# Design review: a minibinder for an MSBL1 metallophosphoesterase-like protein

The target was the metallophosphoesterase TT1561-like domain-containing protein from candidate division MSBL1.

Target sequence, possibly a single domain: MDLKHKPRLDFFLSHEAPLGYADLDWRTGGEHYGIDVVRELLDALKPRFFLTGHIHSQQVEFCEGSWVINVGYGVEEEFVIIDLDVERIELYEGTHRRLETVDLSEPEKVVPKQHRG

Starting binder: PRLFRFRFDEPERIGRVRPGEPFDIDLSDIDPRDEVAINIDPETGEVTKRRATPDRPPAPPPSVDGIVIIRPR

Predicted structure:
């Protein structure tokens, strides 16, 4: 009831991805596997960072003020660094490989990955 | 029926982010049937956790083992 008047959440964690954002599965040709109930959570809560997994495909997208991050698969040593000091998201695959850097101040530079497959 | 109605537990203090010290969030530690809100107080660095129990069927078991490392200001 009072969610609209609460301070913005810093991090919201959901194992399943929101439909349409950070929910592509590279193993199956890039289909969206997020679910609509989780998408409705994203839209209602609008956290600064929405952290998710379940789909073994590391991804970062921006949805109307929220950074949606699929962390990827820990067995493949995928992890994410959110650096609030320099305002950056860094994606890693393997303990020694930084694959991608995303600037929190420039969300317009995040290219949607929804047209693969 | 409310698909977005959530019952948030009382905040639980789970740690403190100190200057220059990263704070880890391990998504594999989260019950796959829960959603979790985490807040970091910008003045004190206090980290609080609140479980959110949505009115929906339980999620499938997690396959996410990834870690998110937060580097504070």
């Amino acid at each position: 009831m009072d969610l609209k008047h609460k301070p913005r959440l810093d991090f919201f964690l959901s194992h399943e991805a929101p439909l349409g954002y950070a929910d592509l599965d590279w193993r199956t040709g890039g289909e969206h596997y997020g679910i609509d109930v989780v998408r409705e959570l994203l839209d209602a809560l609008k956290p600064r960072f929405f952290l998710t997994g379940h789909i073994h495909s590391q991804q970062v997208e921006f949805c109307e003020g929220s950074w949606v991050i699929n962390v990827g698969y820990g067995v493949e040593e995928e992890f994410v660094i959110i650096d609030l000091d320099v305002e950056r998201i860094e994606l890693y695959e393997g303990t020694h490989r930084r694959l991608e850097t995303v600037d929190l101040s420039e969300p317009e530079k995040v290219v949607p990955k929804q047209h693969r497959g | 029926p409310r698909l977005f109605r959530f019952r948030f537990d009382e905040p639980e203090r789970i740690g403190r982010v100190r200057p220059g010290e990263p704070f880890d969030i391990d998504l594999s530690d989260i019950d796959p049937r829960d959603e979790v809100a985490i807040n970091i107080d910008p003045e004190t660095g206090e980290v609080t956790k609140r479980r959110a129990t949505p009115d929906r069927p339980p999620a499938p078991p997690p396959s996410v083992d990834g870690i998110v490392i937060i580097r504070p200001r």

Structures and outcomes alike are predictions; nothing here rests on measured binding.

## The binder's pairing strands and nearby loops

The first variant, E35F, ranked worse than the starting design. Binder Glu35 had hydrogen-bonded to target Ser14 while lying against Phe12 and Leu41. Phenylalanine cannot make that bond, a plausible cost, although the variant could not be placed reliably.

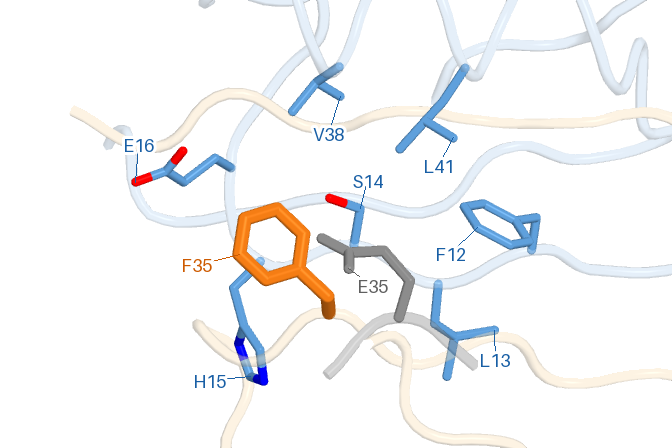
E35F overlaid on the earlier pose, with the old side chain gray, the new one orange and target residues, including Phe12, Ser14 and Leu41, blue. The close-ups each come from a single predicted structure, whose polar contacts are dashed; only those that persist from model to model count as bonds in the text.

F8Y/I70D/R71W was a poorer predicted binder than the start, with an uncertain pose. Binder Phe8 had made no consistent contact, whereas Ile70 had met target Phe11 and Arg71 had met target Ile81 and Asp83. A carboxylate beside Phe11 may have been unfavorable, but its effect was not isolated.

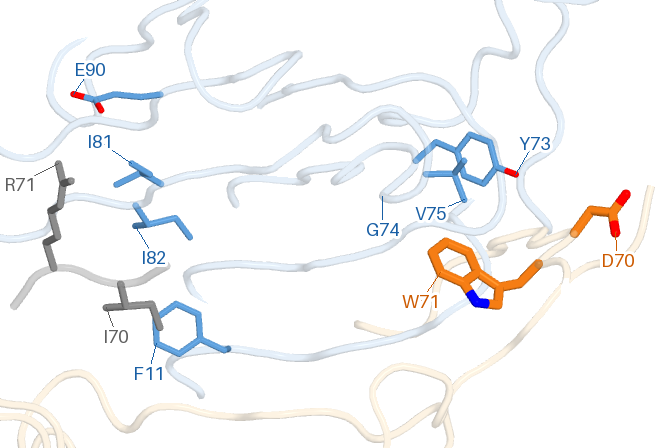
R71W and I70D overlaid on the earlier pose near target Phe11, Ile81 and Ile82.

P32Y/A37W/R73H also ranked worse. Binder Pro32 had rested on target His15 and Ala37 on target Leu9, while Arg73 only grazed the target. The larger aromatics may not have fitted, though no dependable structure showed this.

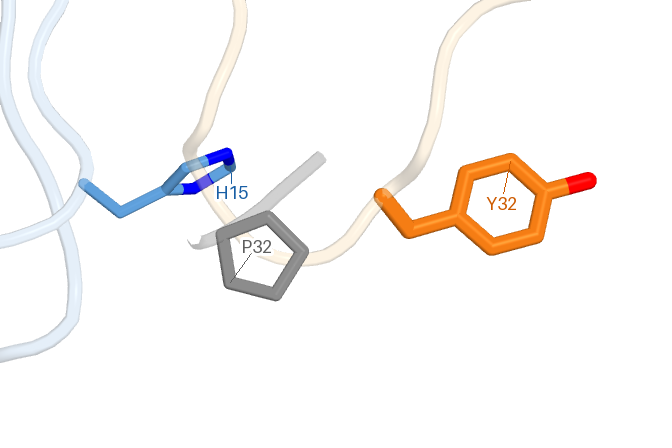
P32Y overlaid on the earlier pose beside target His15.

D31S/R56E/S63A gave a poorer predicted binder. It removed the binder Ser63 hydroxyl that bonded to target His56 and reversed the charge of binder Arg56, beside target Val37; Asp31 had lacked a regular partner. With the pose unresolved, the cause remained open.

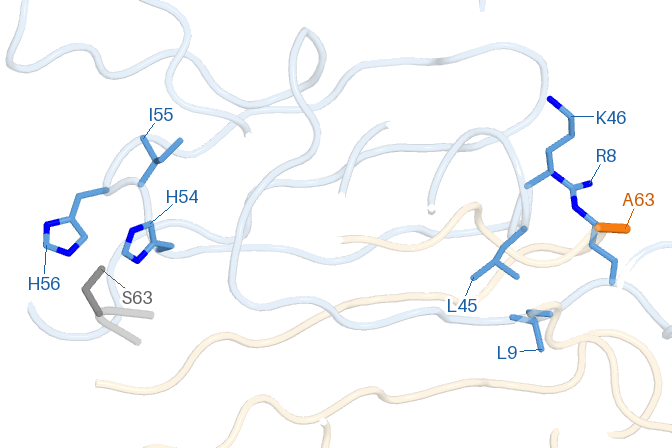
S63A overlaid on the earlier pose, with target His54, Ile55 and His56.

N39W/I40H/I70W ranked worse and had no clear binding mode. Binder Asn39 had hydrogen-bonded to target Asp10, and both isoleucines had touched target Phe11. The new rings may have crowded this patch.

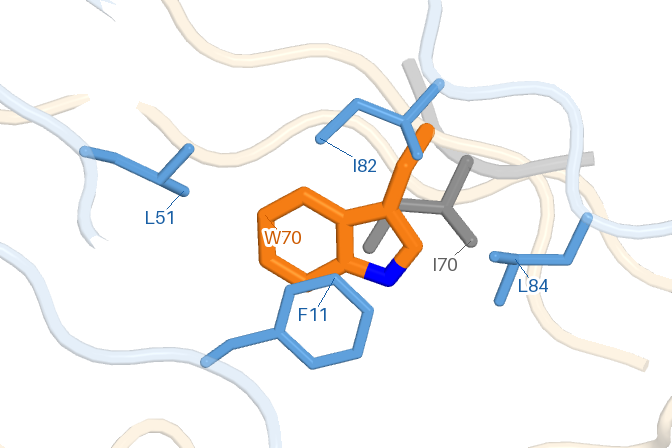
I70W with target Phe11, Leu51, Ile82 and Leu84.

P1M/L3E/R71I was a far better predicted binder and became the current lead. Like arginine before it, binder Ile71 contacted target Ile81 and Asp83 and made backbone hydrogen bonds with Ile82 and Leu84. Isoleucine favors strands and may better suit the nonpolar Ile81. Binder Met1 and Glu3 made no lasting contact, but their contributions could not be excluded. Elsewhere, binder Val36 gained packing with target Leu13, Asn39 with target Asp10, and Arg73 bonded to the target's Leu84 backbone, while Ser63 lost its bond to target His56. All three substitutions were carried forward.

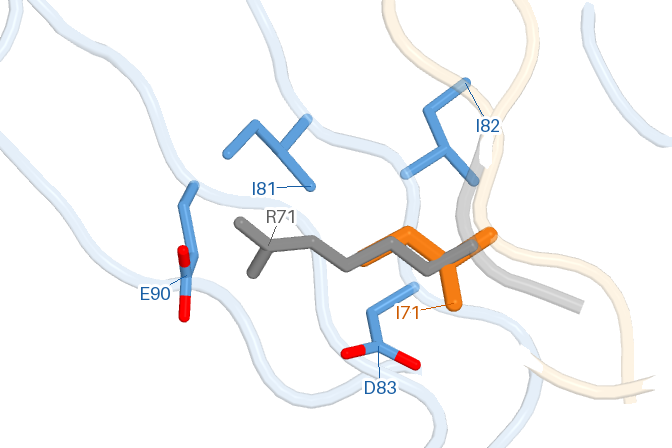
R71I with target Ile81, Ile82 and Asp83.

## The target's nonpolar strand surface and its rim

I38K ranked far worse than the current lead. Binder Lys38 kept the backbone bond to target Phe11 and the contact with Leu13, but lost isoleucine's packing against Phe11. A charged side chain probably suited this nonpolar surface poorly, even with the strands still paired.

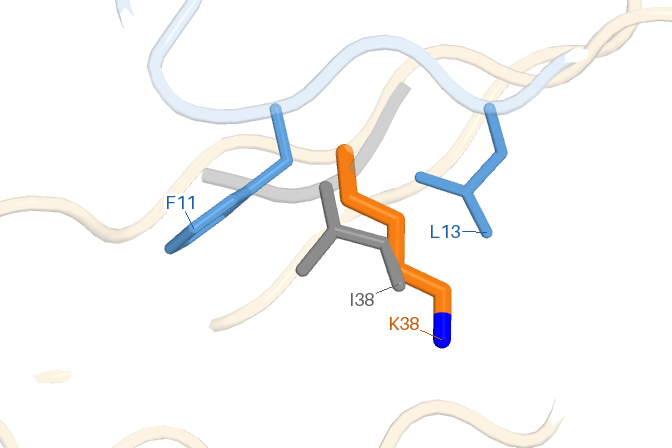
I38K with target Phe11 and Leu13.

E35R/S63A/I71A was a far poorer predicted binder, without a trustworthy pose. It reversed the charge of binder Glu35, the partner of target Ser14, and trimmed the side chain covering target Ile81. Either could have mattered; binder Ser63 had been only marginally engaged in the current lead.

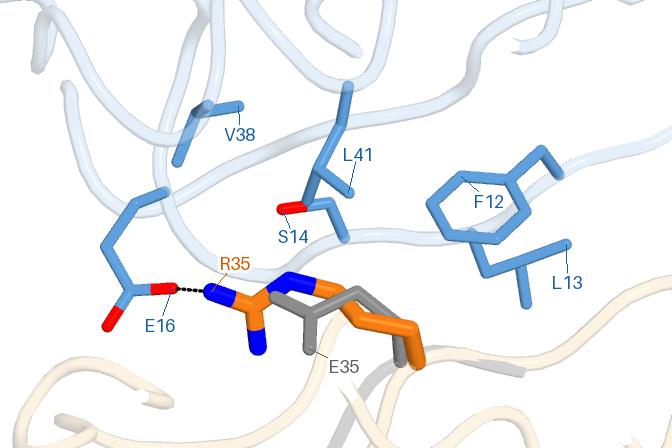
E35R with target Phe12, Ser14, Glu16 and Leu41.

F8M/L27Q/I71Q ranked far worse. Binder Met8 lost phenylalanine's contacts with target Leu9 and Phe12. Binder Gln27 merely brushed target Leu51, Thr52 and Val71, where leucine had nestled, and binder Gln71 kept its backbone bonds but left target Ile81. Each substitution gave up nonpolar packing, so none could be singled out.

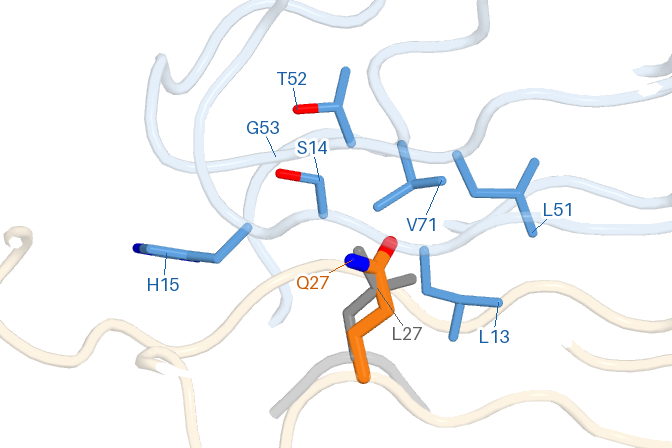
L27Q with target Leu13, His15, Leu51, Thr52 and Val71.

D34E ranked about the same and was not retained. Binder Asp34 had scarcely reached target Leu13, and glutamate found no stable partner, consistent with a peripheral position.

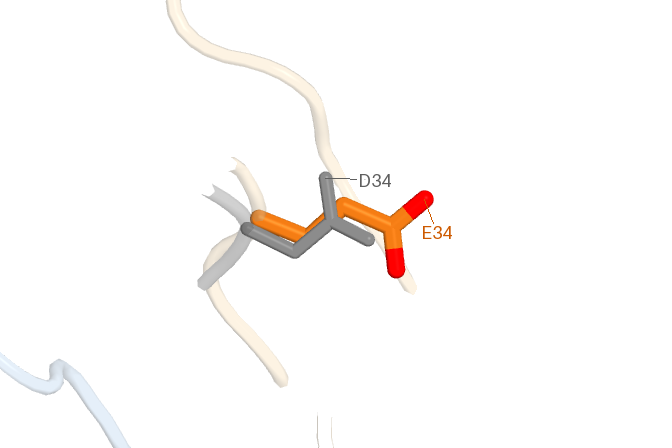
D34E, with no target residue near enough to draw.

L27I/A37E/I70L produced a far poorer predicted binder. Binder Ile27 and Leu70 preserved their predecessors' contacts and added others. Binder Glu37, however, traded alanine's contact with target Leu9 for Phe12 and sat close to target Asp10, which lost its packing with binder Asn39 and its bond to the Ile40 backbone. Repulsion between the carboxylates was a likely but unisolated cause.

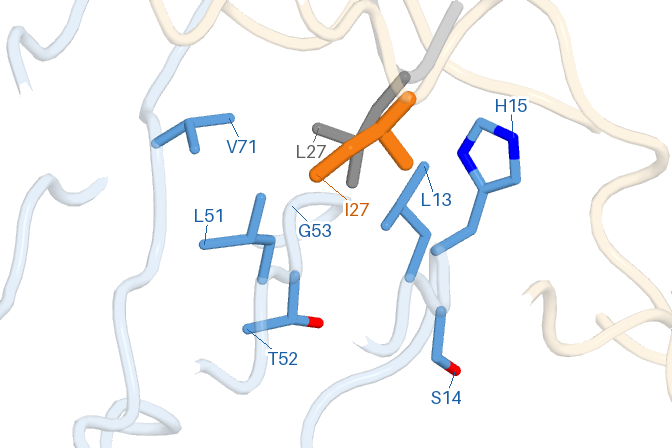
L27I with target Leu13, His15, Leu51, Thr52 and Val71.

With I69A, the design ranked worse. Binder Ala69 retained backbone bonds to target Val80 and Ile82 but no longer reached Phe79 or Ile81, and binder Ile25 lost contact with target Phe11. The isoleucine side chain apparently added something beyond strand pairing.

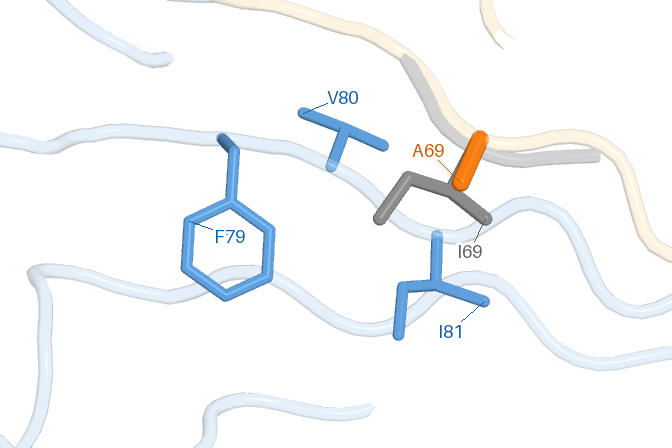
I69A with target Phe79, Val80 and Ile81.

I38E/R50M/G66E ranked far worse, and its placement was uncertain. Binder Ile38 had covered target Phe11 and Leu13, Gly66 had shared a backbone bond with target Gly72, and Arg50 had had no persistent contact. Charge at position 38 was again suspect, though losing glycine could also have strained the loop.

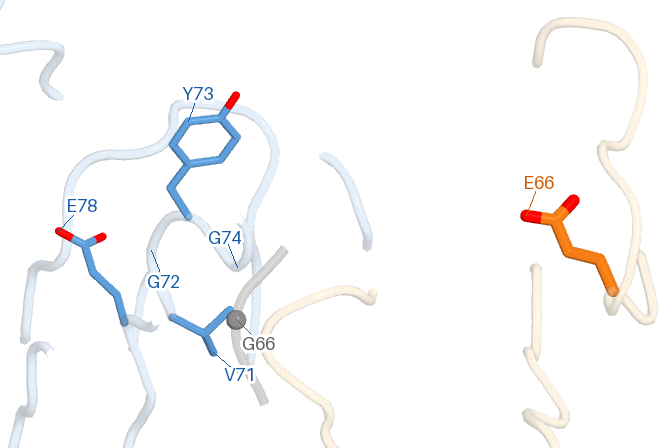
G66E overlaid on the earlier pose near target Val71, Gly72 and Glu78.

I25Y/P62V/S63A was a far poorer predicted binder. Binder Tyr25 kept contact with target Leu13 but lost Phe11, Val62 settled against target His15, and Ala63 disengaged. Binder Pro32, Val36 and Val68 also lost contacts, perhaps because the bulkier tyrosine or the altered loop shifted the fit.

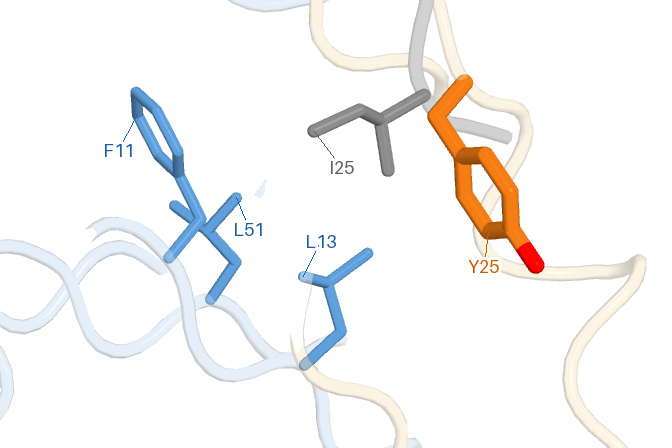
I25Y with target Phe11, Leu13 and Leu51.

N39K ranked worse. Binder Asn39 had lain against target Asp10 and bonded to its backbone, whereas lysine only skimmed target Pro7 and Asp10. No salt bridge appeared, suggesting that a short, well-placed amide was worth more than an opposite charge.

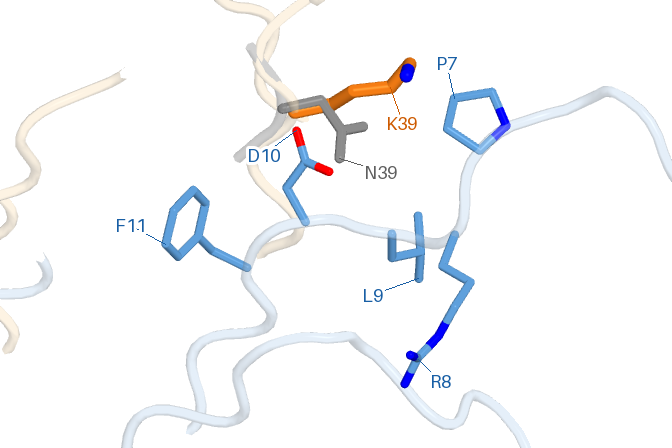
N39K with target Pro7, Arg8 and Asp10.

L27Q alone made a far poorer predicted binder. Leucine's close fit with target Leu51, Thr52 and Val71 gave way to glancing contacts, and binder Phe8, Val36 and Arg73 lost interactions too. This substitution was thus sufficient for a large drop, probably because it put a polar amide in a mostly nonpolar site.

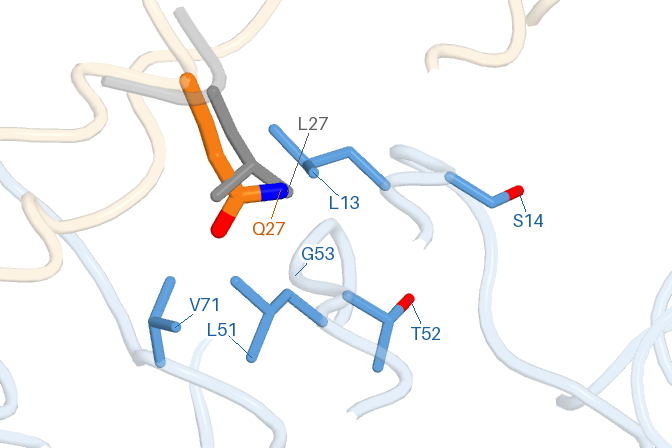
L27Q with target Leu13, Leu51, Thr52 and Val71.

## The target's histidine loops and neighboring strand

D65Y ranked better and was carried into the current lead. Binder Asp65 had touched target Gly53 and hydrogen-bonded to His15 and the His54 backbone. Tyrosine preserved these interactions and added packing against target His15, His54 and Val71, so the gain plausibly came from combining a ring with a polar group. Binder Leu27 exchanged its contact with target Val71 for Ser14 and His15, while binder Ile69 lost contact with target Phe79.

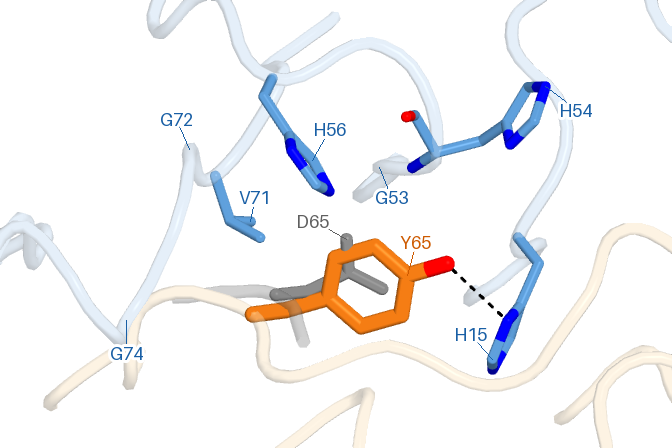
D65Y with target His15, Gly53, His54 and Val71.

V64F/I69V/I70H ranked far worse than that lead and yielded no reliable pose. Binder Val64 had sat against target Gly74 and Val75, Ile69 against target Ile81, and Ile70 against target Phe11 and Ile82. Extra bulk at 64, shorter reach at 69 or polarity at 70 could each have contributed.

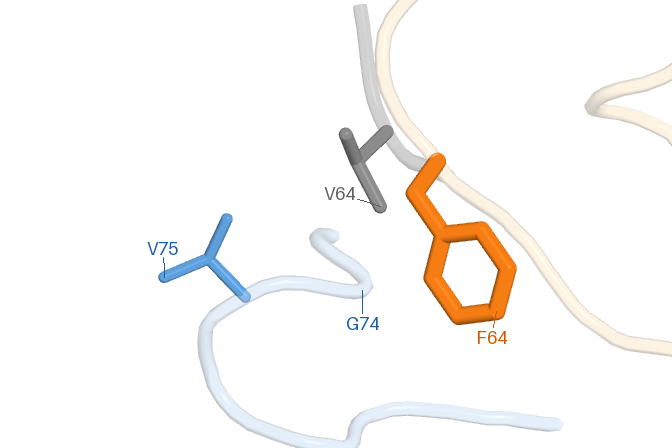
V64F with target Gly74 and Val75.

## The whole interface

The best design carried P1M/L3E/D65Y/R71I. It ranked far better than the start, and its interface was predicted with confidence.

Final binder: MREFRFRFDEPERIGRVRPGEPFDIDLSDIDPRDEVAINIDPETGEVTKRRATPDRPPAPPPSVYGIVIIIPR

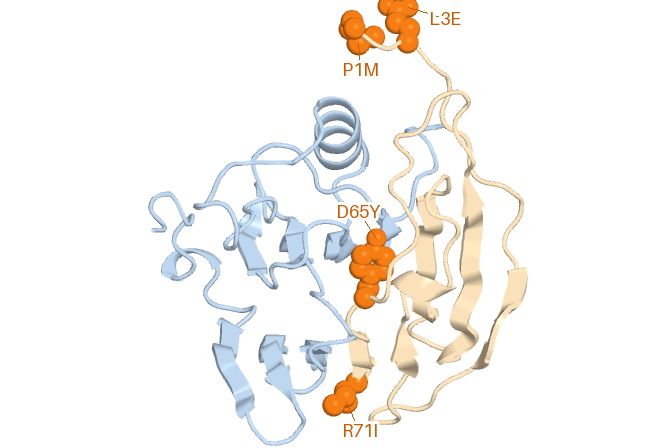
The final complex, with the target pale blue, the binder pale orange and the substituted side chains as orange spheres.

The predictions favored a binder that paired with two target strands: through binder positions 36 and 38 to target Leu13 and Phe11, and through 67, 69 and 71 to target Val80, Ile82 and Leu84. Aliphatic side chains covered the adjoining surface. Single substitutions supported binder Leu27, Ile38 and Ile69; support for isoleucine at 25, 70 and 71 came only from combined changes.

At the polar sites, the predictions preferred binder Glu35 facing target Ser14, Asn39 beside the target's Arg8 to Asp10 loop, and Tyr65 against target His15 and His54. They argued against glutamine at binder position 27, charge at 38, truncation at 69, phenylalanine at 35 and lysine at 39. Less directly, they disfavored an acid beside target Asp10 and polar or bulky aromatic replacements around target Phe11.